User: What is the target, and what is set against it?

Advisor: The target is a bacterial protein of the YlxR family, or possibly one domain of it. The binder is a 118-residue nanobody.

User: These are the sequences.

Target: MERTCLVTKTKAHPSALLRFTVQNGQLVFDETFKASGRGGYVLKDKVALEKLPKLAGKIAYFLKKKKVEVSLDELEKVKAQALIN

Starting nanobody: EVQLVESGGGLVQPGGSLRLSCTASGMVFNILEIGWYRQAPGNQRELAATINEYGITIYADSVKGRFTISRDKNTVYLQMNSLKPEDTAVYYCHLVIQKTPNRIVYYWGQGTQVTVSS

The two are predicted to dock like this:
Amino acid sequence: MERTCLVTKTKAHPSALLRFTVQNGQLVFDETFKASGRGGYVLKDKVALEKLPKLAGKIAYFLKKKKVEVSLDELEKVKAQALIN
Amino acid sequence: EVQLVESGGGLVQPGGSLRLSCTASGMVFNILEIGWYRQAPGNQRELAATINEYGITIYADSVKGRFTISRDKNTVYLQMNSLKPEDTAVYYCHLVIQKTPNRIVYYWGQGTQVTVSS
Repeated sequence: MERTCLVTKTKAHPSALLRFTVQNGQLVFDETFKASGRGGYVLKDKVALEKLPKLAGKIAYFLKKKKVEVSLDELEKVKAQALIN
Repeated sequence: EVQLVESGGGLVQPGGSLRLSCTASGMVFNILEIGWYRQAPGNQRELAATINEYGITIYADSVKGRFTISRDKNTVYLQMNSLKPEDTAVYYCHLVIQKTPNRIVYYWGQGTQVTVSS
């Protein structure tokens, strides 16, 4: 089933997307797509991933959270892994 | 903990003015950006105006020349002049802080309704 990228608004198969959730007020990468609750999706695309830190607030809003904390080190690791392919 | 309190919304006729305010209280440190986003029914939340830690302002094209953002410490104001029906939306205060060198925290207010209609 296709999902819409929050950055580009492009629909894609889940295999082309990263899934994020908010757990305990923190933005968390859901590598296995198994975390419960609403997910936000971002394309595994260089341009989309470079915009991700700036859109964390919009992701939190989409997931109905009024606060989100982001670890910059963790986010860079996720971006690097997503682009190795 | 940080709390955002918005005020100044309401009903106004086209061409009218409103002034929004948002106060950030609690453990507010190292503000990177503070400002306003808005969301009309059925639409995505979009930028209206922000001001960063250096005083640099950014406005959506649709509000340039009509809206003015200003900041006094932990309070941000949005002066909205020459209001149009298209400005009708819930206006959300948005705050970005640097909690530590590695951690950024994003906050949203509860929103204040602005309605522009004859």

Where do they meet?

Advisor: The site is a target strand, Lys67 to Ser71, with neighbouring loop and helix residues such as Ala56, Gly57, Tyr61, Lys66, Leu72 and Asp73. The nanobody's CDR3 pairs with this strand through backbone hydrogen bonds, while its framework residues Gln39, Arg45 and Trp108 rest against target Tyr61. Numbering runs sequentially along each chain, without an antibody scheme, and substitutions are always in the nanobody.

Every structure and verdict here comes from computation, and no affinity has been measured. Each mutant is built on, and compared with, the current lead, initially the starting nanobody.

User: What does R103N/Y107D do? In CDR3, Arg103 forms a salt bridge with target Glu69, and Tyr107 lies against target Lys67.

Advisor: It underperforms in silico, so the starting design stays. Asn103 hydrogen-bonds to Glu69, and Asp107 forms salt bridges with target Lys66 and Lys67, while the nanobody's Gln39 loses its packing on Tyr61. Exposed charge pairs compete with water, so the new ones may not repay what is lost.

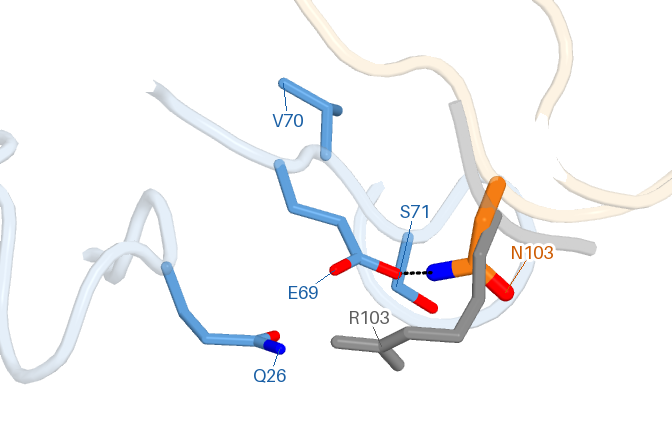
R103N near target Glu69 and Ser71, with the old side chain gray, the new one orange and target residues blue. The close-ups each come from a single predicted structure, whose polar contacts are dashed; the text goes by what most predictions agree on, which may be fewer bonds.

User: How about N102Y/R103N/Y107E? The added position, Asn102, hydrogen-bonds to target Ser71 and the backbones of Leu72 and Asp73.

Advisor: This mutant comes out behind in the prediction and is dropped. No reliable binding arrangement emerges. A bulky ring may fit poorly at 102, though either companion could be responsible.

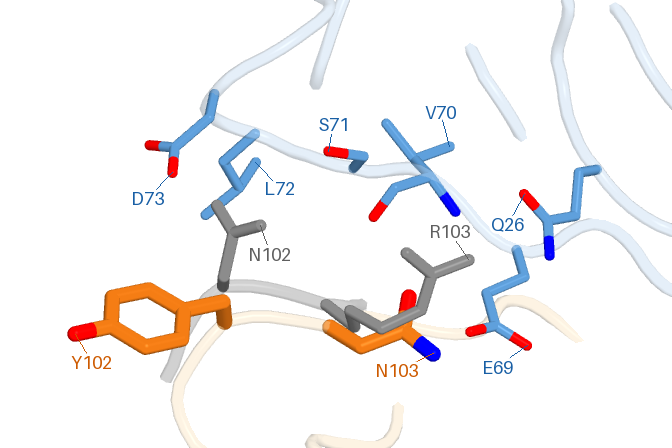
N102Y and R103N overlaid on the lead's pose, near target Glu69, Ser71 and Asp73.

User: And N102R/R103K/V105L? Val105 sits against target Lys67 and Glu69.

Advisor: It is predicted to diminish binding sharply, and the lead is unchanged. The model cannot place it with confidence. Lysine keeps the charge and leucine stays hydrophobic, so shape may matter here, or the long arginine may disturb the loop.

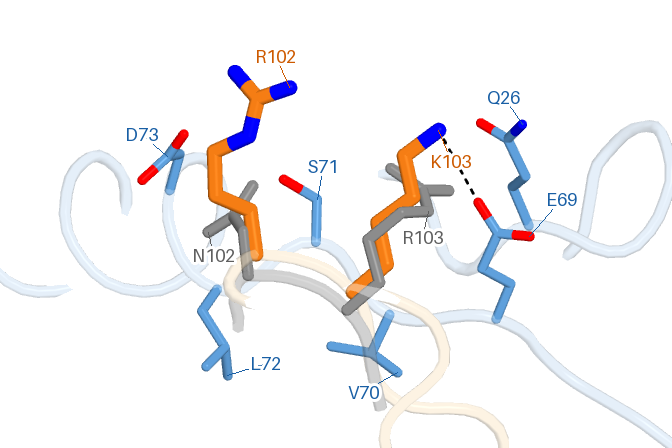
N102R and R103K near target Glu69, Ser71 and Asp73.

User: What happens with F29R/N102T/Y106A? Phe29, in CDR1, has no stable contact. Tyr106 covers target Ala56, Gly57, Val68 and Val70 and hydrogen-bonds to the Pro53 backbone.

Advisor: It outperforms the start by a wide margin in silico and becomes the current lead. Ala106 keeps the Ala56 contact and the backbone bond to Val68. Thr102 keeps the backbone bond to Leu72 and packs on Asp73, while Arg29 stays off the interface. The nanobody's His94 now meets Gly57, although Gln39 loses its packing on Tyr61. Removing the ring may let CDR3 settle against the helix, but no single substitution can take the credit.

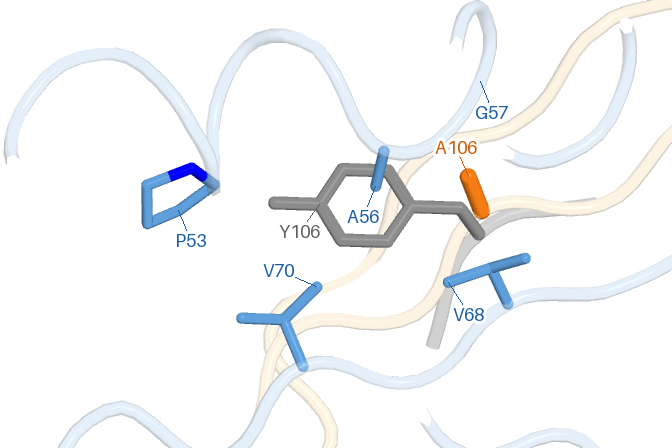
Y106A beside target Pro53, Ala56, Gly57, Val68 and Val70.

User: What about R103A/V105F? Both original residues touch target Glu69, and Val105 also touches Lys67.

Advisor: The pair is predicted to be very harmful and is discarded. With no dependable complex to inspect, I can only infer that alanine forfeits a polar contact or phenylalanine crowds the strand.

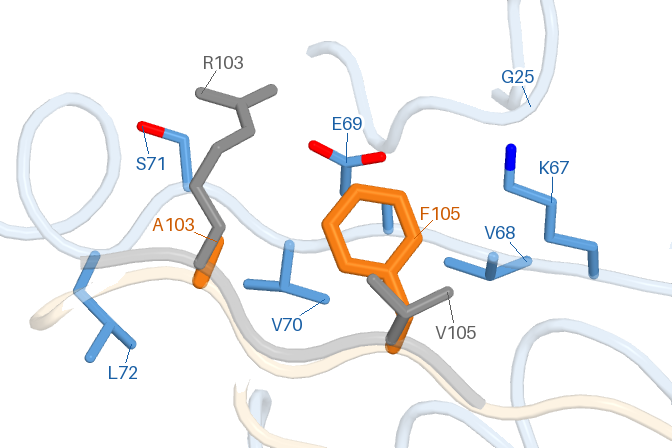
R103A and V105F overlaid on the lead's pose, along target Lys67 to Leu72.

User: How does H94R/T102A fare? His94, at the base of CDR3, rests on target Gly57, and Thr102 meets Leu72 and Asp73.

Advisor: It falls far behind in the prediction, with no convincing placement, so the lead holds. Arginine may be too long for the space by Gly57, and alanine lacks the branched side chain that may steady the strand pairing.

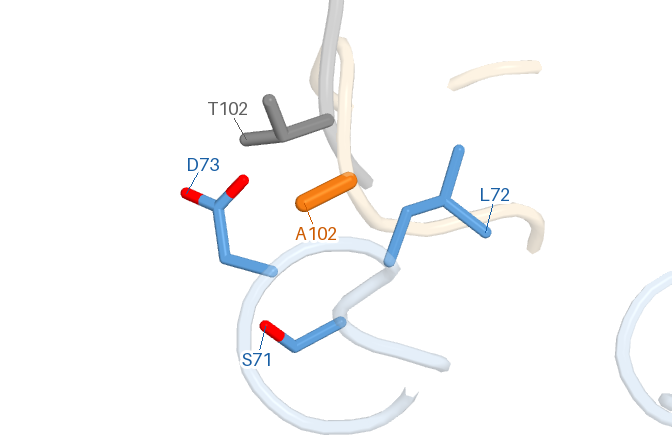
T102A overlaid on the lead's pose, near target Ser71, Leu72 and Asp73.

User: Take Q98R/R103S. Gln98 only grazes target Leu72, while Arg103 has its salt bridge to Glu69.

Advisor: This is predicted to boost binding, and both substitutions enter the current lead. Ser103 packs against Glu69 and hydrogen-bonds to it, and Arg98 still only brushes Leu72. The salt bridge at 103 thus looks dispensable, perhaps because the nanobody's Lys99 already pairs with Glu69. The contacts do not show which substitution supplies the gain.

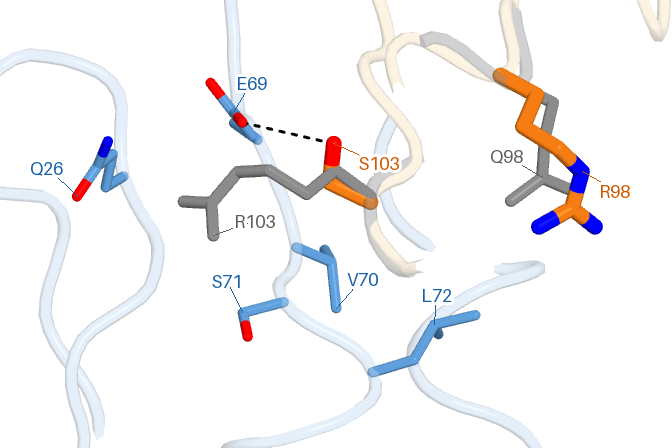
R103S and Q98R near target Glu69, Ser71 and Leu72.

User: What of H94Y/V105N/Y107E? His94 now only skims target Gly57, Val105 lies on Lys67 and Glu69, and Tyr107 on Lys67.

Advisor: The mutant underperforms badly in silico and is set aside. Tyr94 packs on Gly57, and Glu107 touches Lys67 without a salt bridge. Asn105 makes only faint contact with the strand, so losing valine's nonpolar packing is a plausible cost.

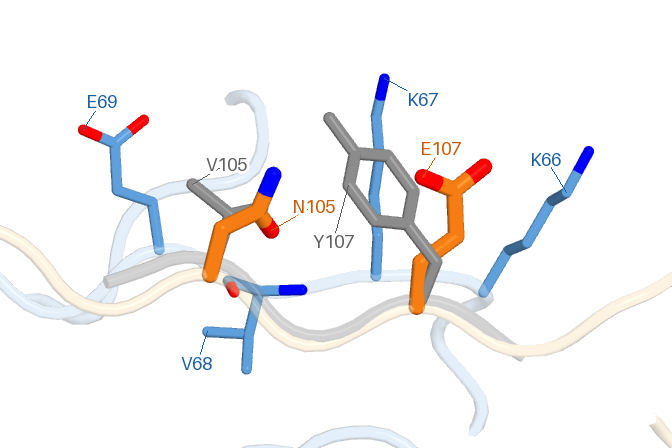
V105N and Y107E beside target Lys66, Lys67, Val68 and Glu69.

User: And T102D/I104L/V105I? Thr102 and Val105 flank Ile104, which bonds backbone to backbone with target Val70 and packs on Leu72.

Advisor: A large loss of binding is predicted, and the lead stays. The docking is uncertain. Asp102 could repel target Asp73, and leucine lacks the branching near the backbone that suits isoleucine to a strand.

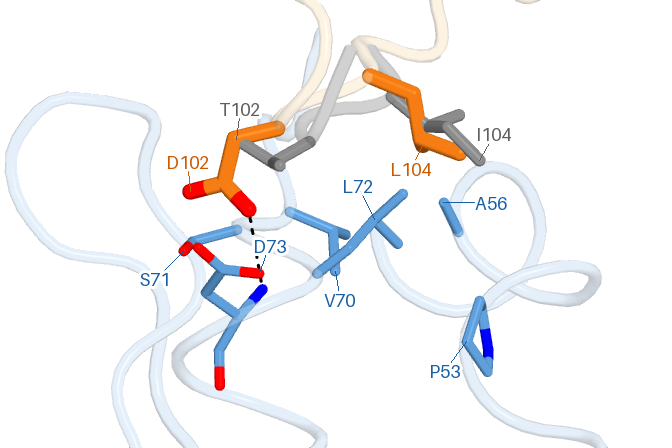
I104L and T102D near target Val70, Leu72 and Asp73.

User: Suppose it is T102S/S103Y/I104L, where the lead touches target Asp73, Glu69 and Leu72, respectively?

Advisor: That comes out well behind in the prediction and is not kept. Again the model settles on no trustworthy complex. Leu104 is shared with the previous mutant, which casts suspicion on it without isolating it.

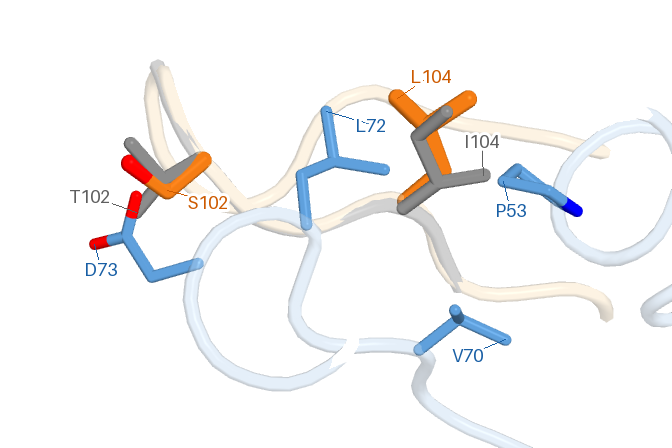
I104L and T102S overlaid on the lead's pose, near target Val70, Leu72 and Asp73.

User: What does S103E/I104A do? Ser103 hydrogen-bonds to target Glu69, and Ile104 leans on Leu72.

Advisor: It is predicted to be strongly harmful, leaving the lead in place. No clear binding mode appears. Glutamate would probably face the like charge of Glu69, while alanine removes most of the hydrophobic surface offered to Leu72.

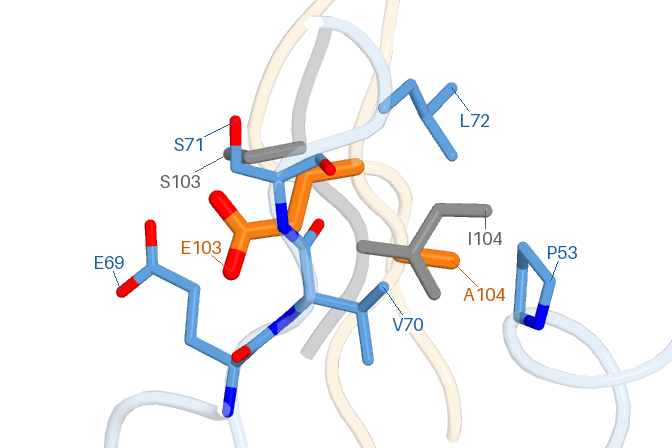
I104A and S103E overlaid on the lead's pose, near target Glu69, Val70 and Leu72.

User: How about I58T/S103R/A106Y? Ile58, in CDR2, has no lasting contact, Ser103 bonds to target Glu69, and Ala106 meets Ala56 and Val68.

Advisor: It underperforms heavily in silico and is dropped. Arg103 recovers its salt bridge and Tyr106 its broad contacts, including the bond to Pro53, while Thr58 stays clear of the target. More contacts need not mean a better design. This supports small residues at 103 and 106, though it does not separate them or exclude an effect of Thr58.

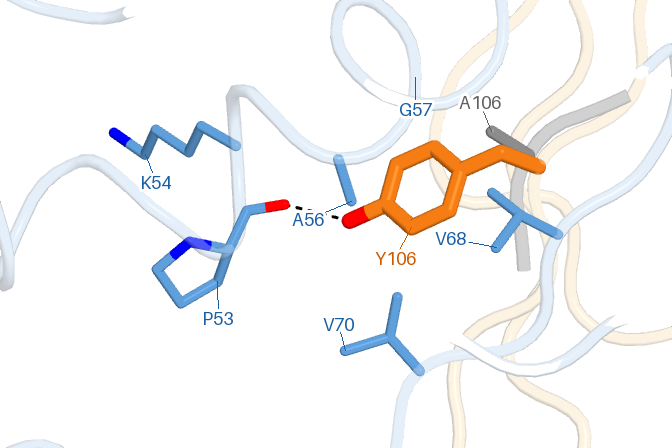
A106Y beside target Pro53, Ala56, Gly57, Val68 and Val70.

User: What about P101L/T102V/I104T? Pro101 hardly reaches target Leu72, which Thr102 and Ile104 both engage.

Advisor: The prediction puts it far behind the lead, which remains. Its position on the target is unresolved. Losing proline may loosen the CDR3 turn, and threonine at 104 gives Leu72 a smaller, more polar partner.

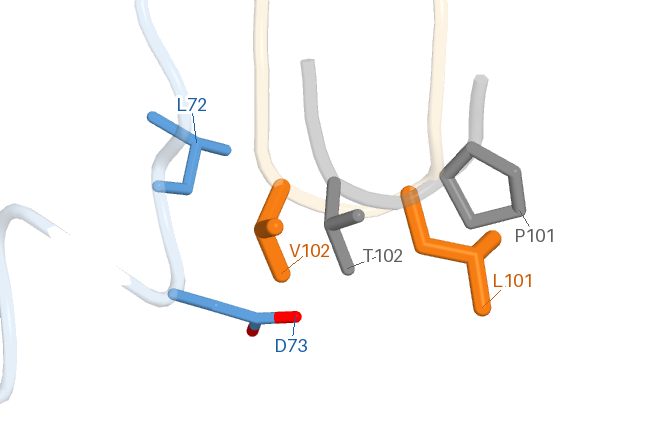
T102V and P101L overlaid on the lead's pose, near target Leu72 and Asp73.

User: And K99S/S103Q/A106D? Lys99 and Ser103 both engage target Glu69, and Ala106 sits against Ala56.

Advisor: These are predicted to diminish binding greatly, so none carries forward. No credible complex forms in the model. Serine cannot keep the salt bridge, and Asp106 would probably push a charge into a largely nonpolar patch.

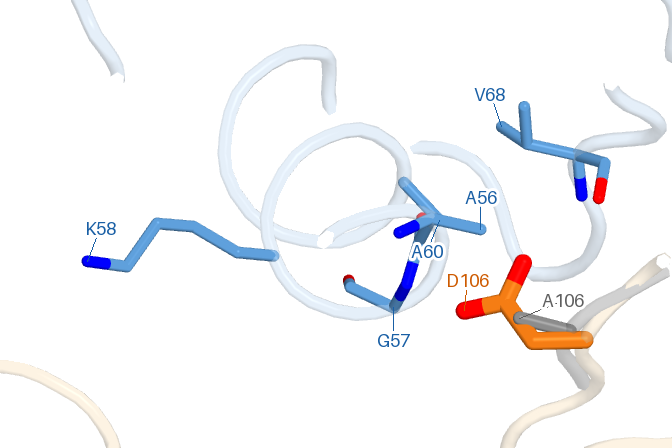
A106D overlaid on the lead's pose, near target Ala56, Gly57 and Val68.

User: How does R98N/A106P/Y107F do? Arg98 brushes target Leu72, Ala106 pairs with the Val68 backbone, and Tyr107 rests on Lys67.

Advisor: It fares much worse in silico, without a firm placement, and the lead stands. Proline has no backbone amide hydrogen to donate, so it probably disrupts the pairing with Val68.

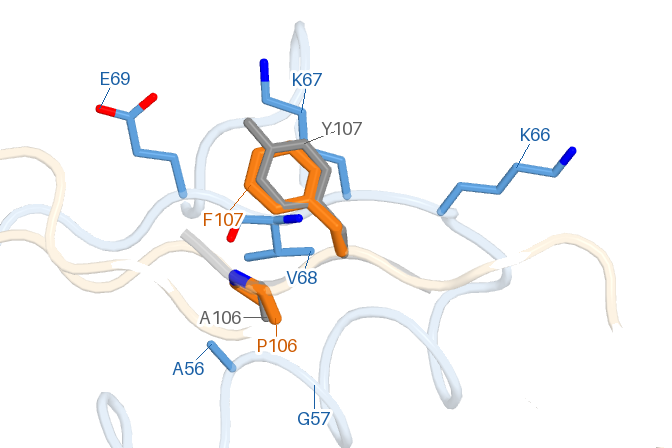
A106P and Y107F overlaid on the lead's pose, near target Ala56, Lys67 and Val68.

User: What happens with K99N/T102N/I104M? Lys99 forms a salt bridge with target Glu69, Thr102 lies on Asp73, and Ile104 on Leu72.

Advisor: The combination is predicted to be very harmful and is rejected. Asn99 makes only a hydrogen bond to Glu69, and Asn102 adds one to Asp73. Met104 keeps the backbone bond to Val70 but packs on target Pro53 instead of Leu72. The lost charge pair and shifted packing may outweigh the added bond.

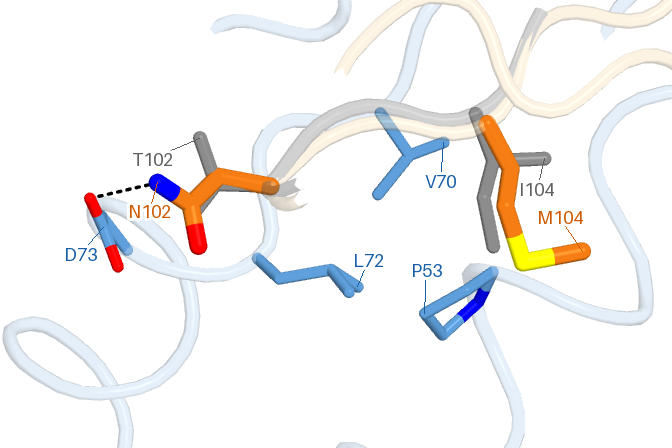
I104M and T102N near target Pro53, Val70, Leu72 and Asp73.

User: What of T102I/Y107M? Thr102 meets target Leu72 and Asp73, and Tyr107 meets Lys67.

Advisor: They are predicted to be harmless, roughly tying with the current lead without replacing it. Ile102 preserves the backbone bond and the Asp73 packing, and Met107 still lies on Lys67. Apparently neither the hydroxyl at 102 nor the ring at 107 is essential.

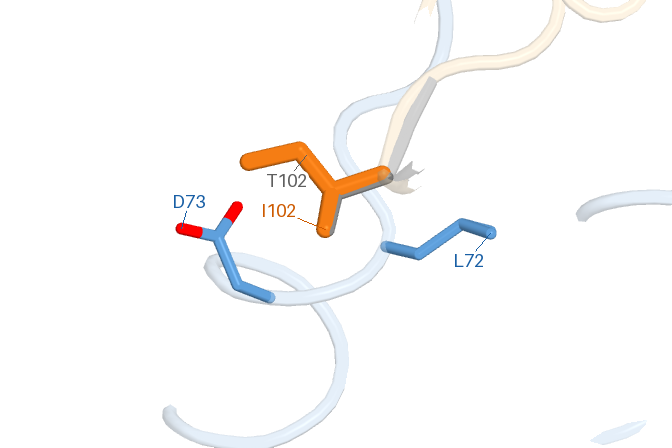
T102I beside target Leu72 and Asp73.

User: And R98N/A106P, with Arg98 just touching target Leu72 and Ala106 contacting Ala56 and Val68?

Advisor: It trails far behind in the prediction, again with no reliable complex, and is not adopted. The earlier loss therefore did not require Y107F. Proline's backbone remains the likelier cause, although R98N is never tested apart from it.

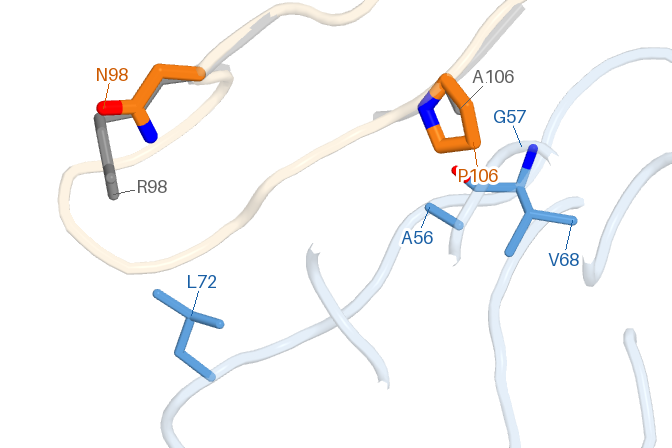
A106P and R98N overlaid on the lead's pose, near target Ala56, Val68 and Leu72.

User: Which design is best overall?

Advisor: The one carrying F29R/Q98R/N102T/R103S/Y106A. It far outperforms the start in silico, though its modelled interface is only moderately confident.

Its sequence: EVQLVESGGGLVQPGGSLRLSCTASGMVRNILEIGWYRQAPGNQRELAATINEYGITIYADSVKGRFTISRDKNTVYLQMNSLKPEDTAVYYCHLVIRKTPTSIVAYWGQGTQVTVSS

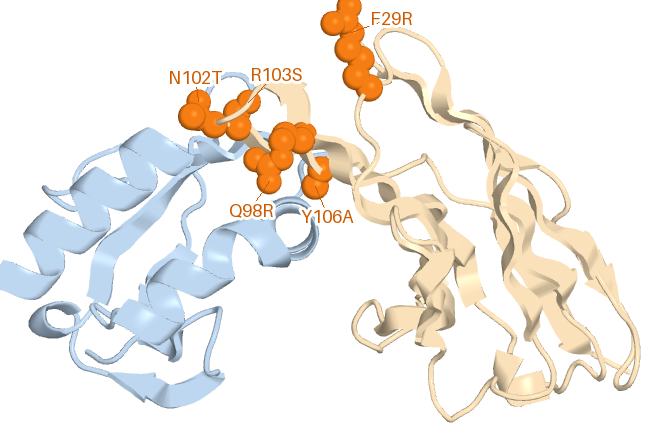
The whole final complex, with the target pale blue, the nanobody pale orange and side chains that differ from the start as orange spheres.

User: So what does this target want from a binder?

Advisor: The predictions favor a strand-like partner, with nanobody positions 102, 104, 106 and 108 making backbone bonds to target Leu72, Val70, Val68 and Lys66. Nanobody Gln39, Arg45 and Trp108 pack around target Tyr61, though they were never varied.

The favored side chains are threonine or isoleucine at 102, isoleucine at 104 against Leu72, valine at 105 and a small alanine at 106 facing Ala56. Target Glu69 is best served by lysine at 99 and a short, polar serine at 103. At 107, tyrosine or methionine can cover Lys67.

The predictions disfavor proline or a bulky ring at 106, acidic residues from 102 to 107, and replacing Ile104 or Val105. Because every mutant combines substitutions, these preferences are inferences, but together they favor preserving backbone pairing and close fit over adding contacts.